Biochemist: The target is a DUF6957 family protein from Pseudomonadaceae: MSEDQARVIYRDSGVESMAIVRDWFVIPNDFDEWEWPPVPDYSLVKPFKLFCGEILEDRKQRDLGEVYITSYLRFFVNNNSFITANTTYLLVGEGGIVKNYNAVIEETLVDQILKFD

The starting binder is: MSEEEKIEEIKELAENTLKIVLKYFESGVSKRVILKFALYLAKQSGLSEEEYEIFEERAKEIIEELQ

Predicted structure:
Amino acid sequence: MSEDQARVIYRDSGVESMAIVRDWFVIPNDFDEWEWPPVPDYSLVKPFKLFCGEILEDRKQRDLGEVYITSYLRFFVNNNSFITANTTYLLVGEGGIVKNYNAVIEETLVDQILKFD
Amino acid sequence: MSEEEKIEEIKELAENTLKIVLKYFESGVSKRVILKFALYLAKQSGLSEEEYEIFEERAKEIIEELQ
């Protein structure tokens, strides 16, 4: 959605926890049985998280402009509202999807440590 | 290892990081998102503050050259 559309929804909505985010992408992220802290009920969530490259507004006054990765998805509405158990994220602009987040992590971060020079 | 060799290693890390990030994204993702994600990954890698600045500068150069 546009930033102007998001700001109208943000202003006019009664939703207690809402944020406006830009520079985002969806992370397909298989449930990890060994994830800490454990997810209380996996039947209520889907195996997706959101990378928030920039937080423009946040009713809970979190660190604006910081990079943030959400908890697991509950509902993805109209491809422009990413809803977790905690927060509704209004998605500004064109986002994306990373095809395999774990592969990115493994190829970029672990290789340097494991090379033992 | 000389300071110049360390700088070149960090620049190569930035180049390789961006190649990997671009490999796993669908087309049409903005340059800003790609850069922000590469910088996030660099923060996870244990670079010193000075090494991170070298990485960031190189990553921005590469992003500006993308079509």

Structural biologist: All structures and binding effects here are computed estimates, untested by experiment.

Biochemist: The first mutant has isoleucine in place of the binder's Lys23, which salt-bridges target Glu107, and histidine in place of Ser45, which has no steady contact. Is the effect on affinity positive, negative or null?

Structural biologist: Strongly negative, by prediction. No reliable pose emerges. Isoleucine cannot pair with glutamate, but either replacement could be responsible.

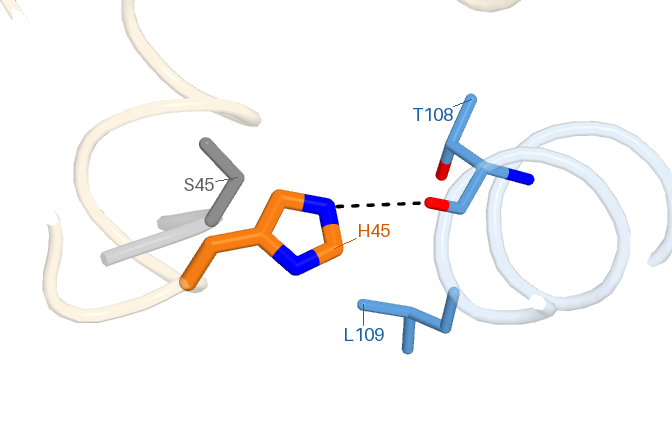
Histidine in place of Ser45 near target Thr108 and Leu109, with the old side chain gray, the new orange and the target blue. Each close-up shows one of several predicted models, with close polar atoms joined by dashes; the text counts only contacts that most of the models share.

Biochemist: Is glutamate in place of Lys23 an upgrade, alongside aspartate in place of Glu26, which lies against target Ile97?

Structural biologist: No, a predicted downgrade, with uncertain docking. Glu23 may repel the target's Glu107.

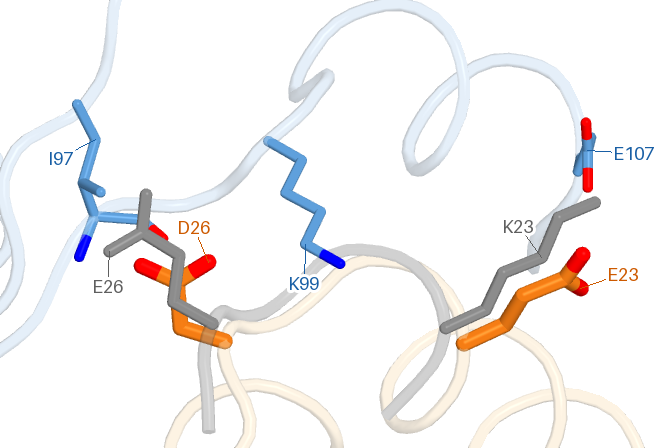
The replacements at 23 and 26, with target Ile97, Lys99 and Glu107.

Biochemist: Binder Tyr24 hydrogen-bonds to target Lys99, backbone to backbone, and to Glu107, and touches Asn100, Ala103 and Val104. Binder Lys36 salt-bridges target Asp23 and Glu54. Do tryptophan and arginine in their respective places help or hurt?

Structural biologist: They hurt badly in the model, leaving no convincing pose. Arginine keeps the charge, but tryptophan lacks tyrosine's hydroxyl, and both are bulkier.

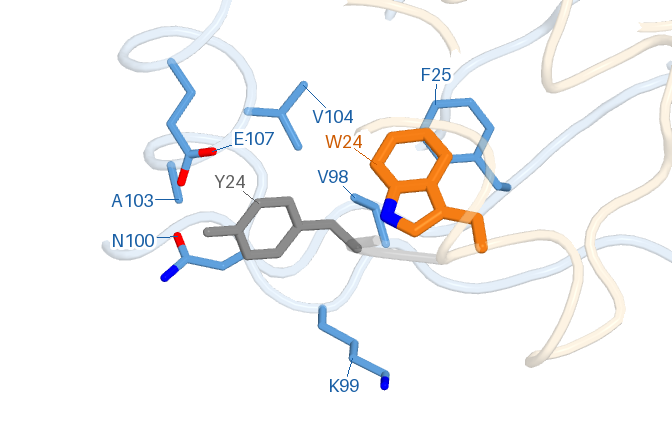
Tryptophan in place of Tyr24, overlaid on the earlier pose by target Lys99, Val104 and Glu107.

Biochemist: Would ordering isoleucine in place of Leu13 and lysine in place of Leu41 give me a better binder? Leu13 grazes target Gln112, and Leu41 grazes Val104, Ile105 and Thr108.

Structural biologist: No, a much worse one is predicted, with no settled placement. A charge may be unwelcome beside that largely nonpolar patch.

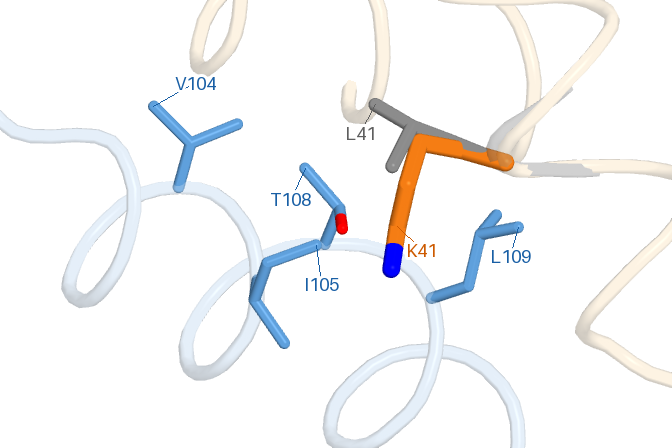
Lysine in place of Leu41, with target Val104, Ile105 and Thr108.

Biochemist: Take arginine in place of Tyr24 and leucine in place of Phe25, which contacts the target's own Phe25 and Val98. Does this outperform the template, our best so far?

Structural biologist: No, it is predicted to underperform severely, and its pose is unresolved. Arginine probably cannot reproduce the tyrosine ring's packing.

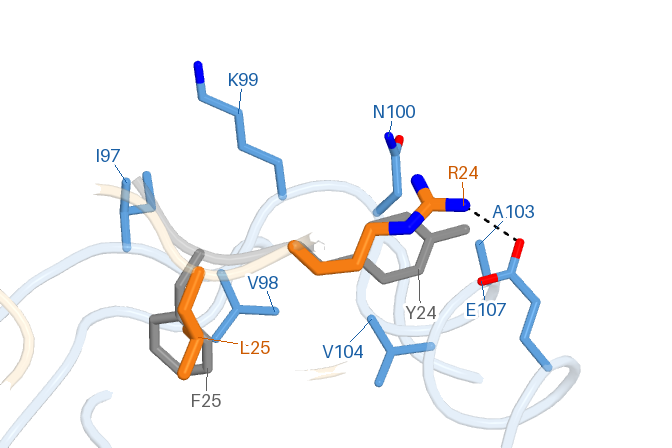
The replacements at 24 and 25, with target Val98, Lys99 and Glu107.

Biochemist: Would you expect phenylalanine in place of both Ile20 and Val33 to help engagement? Ile20 rests on target Val104 and Glu107, Val33 on Asp23 and Phe25.

Structural biologist: No, it should greatly hinder engagement. No dependable complex appears, perhaps because the rings crowd sites suited to smaller residues.

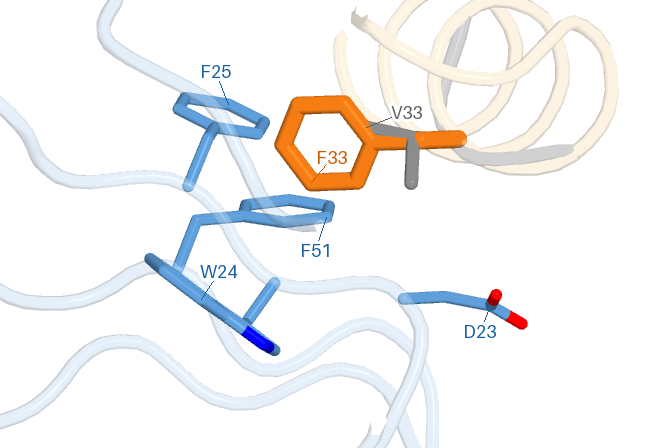
Phenylalanine in place of Val33, overlaid on the earlier pose by target Asp23 and Phe25.

Biochemist: What is the effect of histidine in place of Lys23, plus leucine in place of Phe37, which nestles among target Phe25, Phe51, Tyr101 and Val104?

Structural biologist: Sharply negative, as computed, without a trustworthy pose. Leucine may underfill that aromatic pocket, and histidine is usually uncharged.

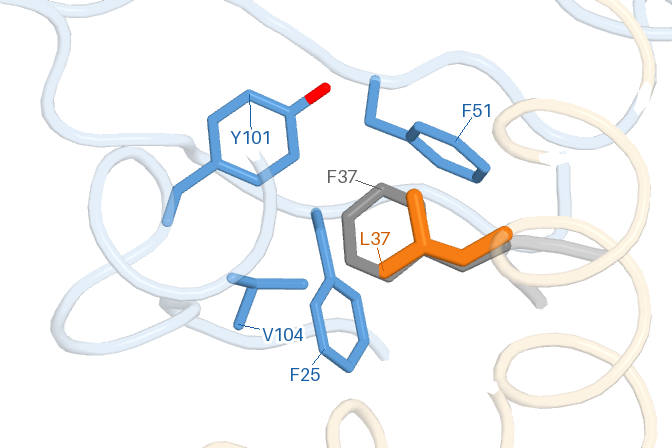
Leucine in place of Phe37, with target Phe25, Phe51, Tyr101 and Val104.

Biochemist: Is asparagine in place of Glu26 an upgrade, with glutamate in place of Tyr40, which covers target Phe51, Val67 and Ile69?

Structural biologist: No, a large predicted downgrade. Docking is uncertain, and burying a carboxylate against those greasy residues would probably be costly.

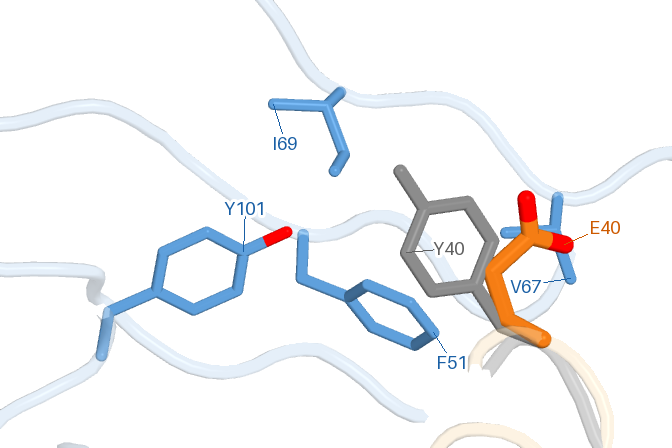
Glutamate in place of Tyr40, overlaid on the earlier pose by target Phe51, Val67 and Ile69.

Biochemist: Do leucine in place of Glu9 and glycine in place of Ser45 help or hurt? Neither original residue steadily touches the target.

Structural biologist: They help, by prediction, and this becomes the template. Leu9 meets target Phe116, and Gly45's backbone hydrogen-bonds to Gln112. Binder Ile10, Leu13 and Leu41 gain contact with target Phe116, Asp111 and Val104 respectively, while Glu26 loosens from Ile97. The wider interface plausibly explains it, though the credit can't be divided.

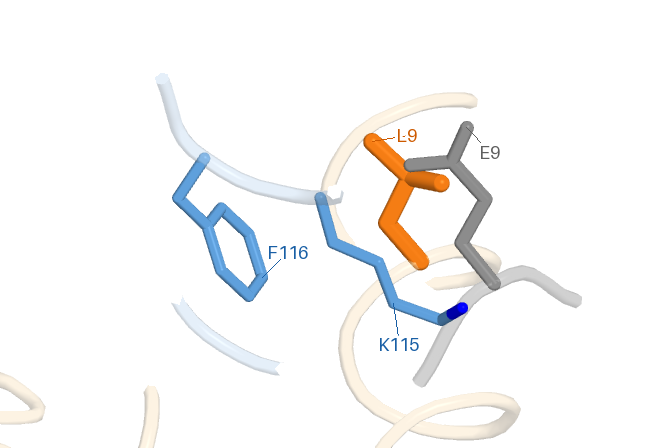
Leucine in place of Glu9, with target Lys115 and Phe116.

Biochemist: Would I get a better binder with isoleucine in place of Asn16, which hydrogen-bonds to target Asp111, and tryptophan in place of pocket-bound Phe37?

Structural biologist: No, the prediction is far worse, with no clear pose. Isoleucine's side chain cannot make that bond, and tryptophan may overfill the pocket.

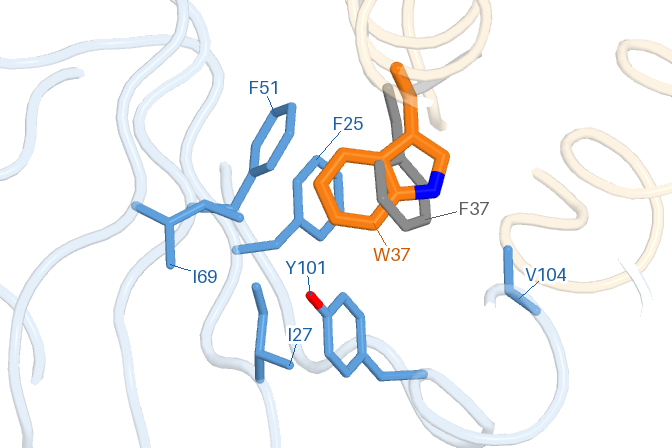
Tryptophan in place of Phe37, with target Phe25, Phe51 and Tyr101.

Biochemist: Does methionine in place of Ile10, now on target Phe116, outperform the template when paired with leucine in place of Phe25, now on target Phe25, Ile97 and Val98?

Structural biologist: No, it underperforms heavily in the model. Leu25 keeps target Phe25 and Val98, and Glu26 gains a backbone bond to Ile97. But Met10 has no steady contact, and binder Leu13's packing and Asn16's bond with target Asp111 disappear, suggesting a looser first helix.

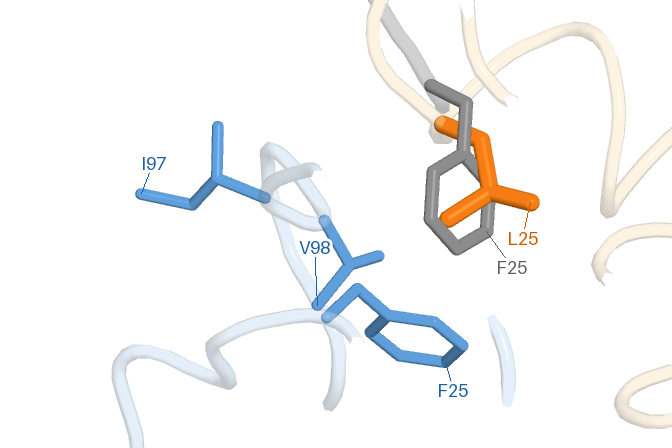
Leucine in place of Phe25, with target Phe25, Ile97 and Val98.

Biochemist: Would tyrosine in place of Val33 and isoleucine in place of Phe37 help engagement? Both originals touch target Phe25.

Structural biologist: No, they should hinder it greatly, and no credible pose remains. Position 33 may be too cramped for a ring, while 37 seems to need one.

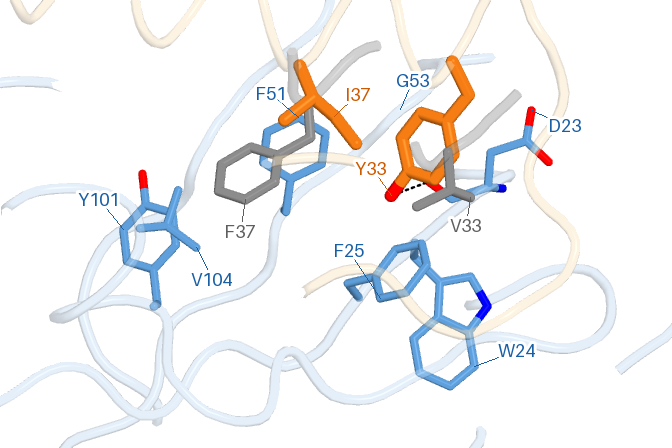
The replacements at 33 and 37, with target Asp23, Phe25 and Phe51.

Biochemist: What is the effect of leucine in place of Phe25, beside target Val98, with glutamine in place of Tyr40, on target Phe51?

Structural biologist: Very negative, by prediction, and the binder can't be placed reliably. As with glutamate, polar glutamine probably suits Tyr40's hydrophobic site poorly.

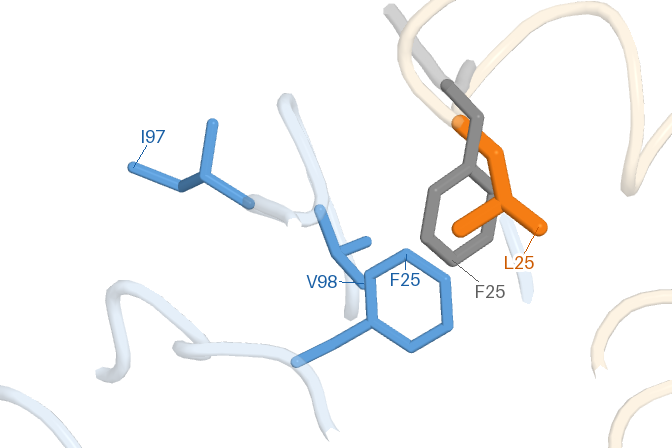
Leucine in place of Phe25, beside target Phe25, Ile97 and Val98.

Biochemist: Is alanine in place of Ile10, Phe116's partner, an upgrade, with arginine in place of Val21, which only brushes target Val104?

Structural biologist: No, a steep computed downgrade, lacking a firm pose. Alanine may not reach the target's Phe116, and arginine brings bulk and charge near a nonpolar surface.

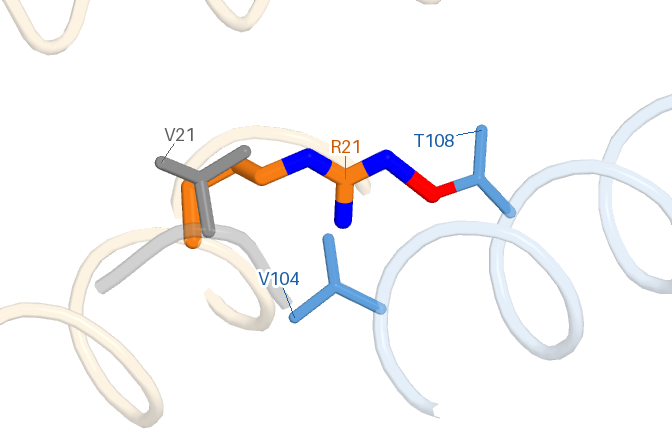
Arginine in place of Val21, with target Val104 and Thr108.

Biochemist: Do leucine in place of Phe25 and aspartate in place of Glu26 help or hurt? Phe25 sits on target Phe25, Ile97 and Val98, while Glu26 skims Ile97 and Lys99.

Structural biologist: They are predicted to help, and both enter the template. Leu25 retains target Phe25 and Val98, while Asp26 packs against Ile97 and bonds to it backbone to backbone. The loop may sit better. Both replacements appeared in poorer mutants, so their partners there may have been responsible, or the two may work together.

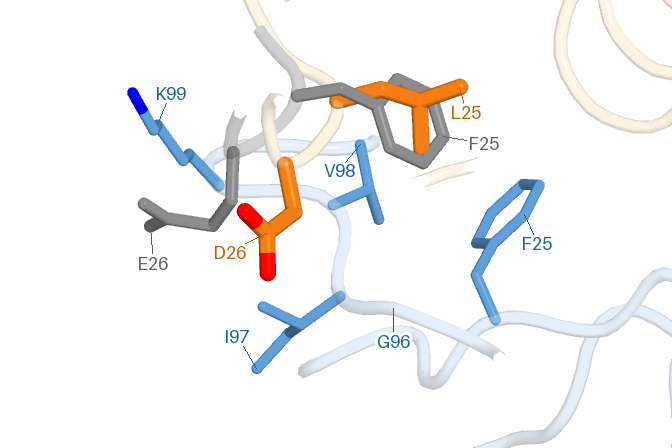
The replacements at 25 and 26, with target Phe25, Ile97 and Val98.

Biochemist: Would ordering threonine in place of Val33, on target Asp23 and Phe25, and phenylalanine in place of Tyr40, on target Phe51, Val67 and Ile69, give me a better binder?

Structural biologist: Yes, a better one by prediction, and the new template. Both keep their partners, so contacts don't explain it. Possibly threonine's hydroxyl suits the aspartate nearby, while the greasy patch prefers a ring without one.

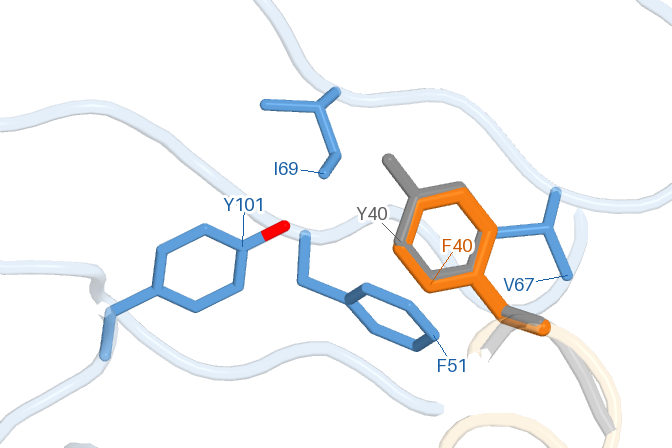
Phenylalanine in place of Tyr40, with target Phe51, Val67 and Ile69.

Biochemist: Does valine in place of Asp26, bonded to target Ile97, outperform the template, alongside serine in place of Ala38, which has no steady contact?

Structural biologist: No, it is computed to underperform badly. Val26 keeps the bond and Ser38 stays clear of the target. Binder Leu13 even gains target Phe116, and Lys23 regains its bridge to Glu107, so contacts don't explain the drop.

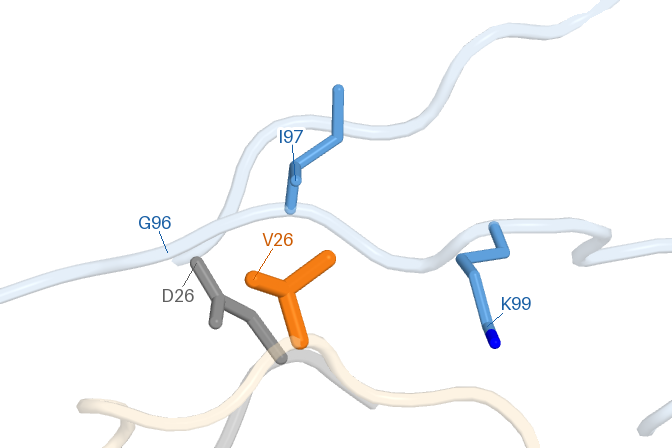
Valine in place of Asp26, with target Gly96, Ile97 and Lys99.

Biochemist: Would you expect help from proline in place of Met1, which has no steady contact, and valine in place of Ile20, on target Val104, Glu107 and Thr108?

Structural biologist: No, they should hinder engagement. Pro1 grazes target Asp117, Val20 keeps its partners, and Lys23 bridges Glu107. However, binder Leu13 loses target Asp111 and Lys115, and Asn16's bond moves from Asp111 to Glu107's backbone. The shorter valine may let the helix shift.

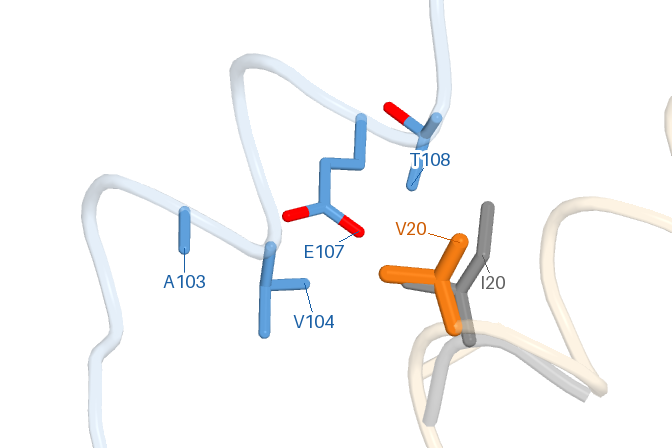
Valine in place of Ile20, with target Val104, Glu107 and Thr108.

Biochemist: And the effect of methionine in place of Ile10, on target Phe116, with valine in place of Asp26, on target Ile97?

Structural biologist: Strongly negative, as modeled. Both keep those contacts, and binder Val26, Val29 and Lys23 gain target Lys99, Gly96 and Glu107 respectively. Contacts again don't explain it, though each replacement also featured in an earlier poor mutant.

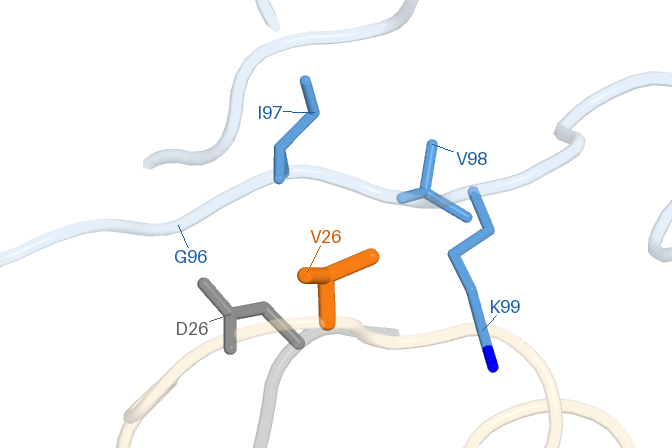
Valine in place of Asp26, beside target Ile97, Val98 and Lys99.

Biochemist: Which design is best overall?

Structural biologist: The one carrying Leu9, Leu25, Asp26, Thr33, Phe40 and Gly45. It is predicted to bind far better than the start, with a confidently modeled interface: MSEEEKIELIKELAENTLKIVLKYLDSGVSKRTILKFALFLAKQGGLSEEEYEIFEERAKEIIEELQ

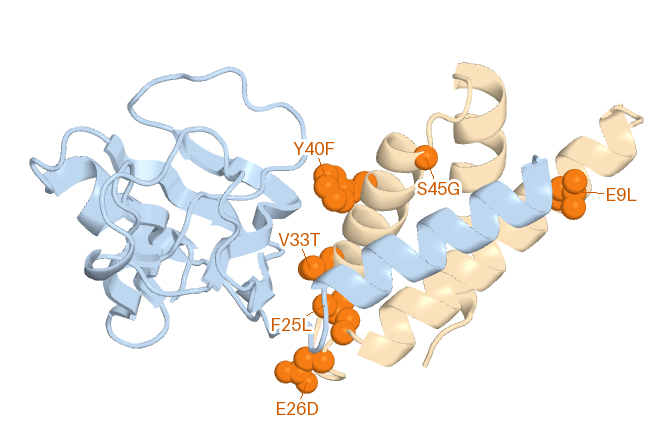
The final complex, target pale blue and binder pale orange, with changed side chains as orange spheres.

Biochemist: What does this target want from a binder?

Structural biologist: The predictions favor a hydrophobic center with polar edges, although paired replacements leave individual roles inferred. Keep binder Phe37 and Phe40 around target Phe51, Ile20 on Val104, and Tyr24 bonded to Lys99 and Glu107. Binder Leu9 and Ile10 cover target Phe116, while Leu25 and Asp26 fit against Val98 and Ile97. At the edges, binder Asn16 bonds to target Asp111, Gly45 to Gln112, and Arg32 and Lys36 pair with Asp23.

The models disfavor rings at binder positions 20 and 33, resizing 37, polar side chains at 40, charges at 21 or 41, methionine at 10 and valine at 26. Extra contacts alone don't ensure a better prediction: binder Lys23's salt bridge appears in several poorer mutants and is absent from the best design.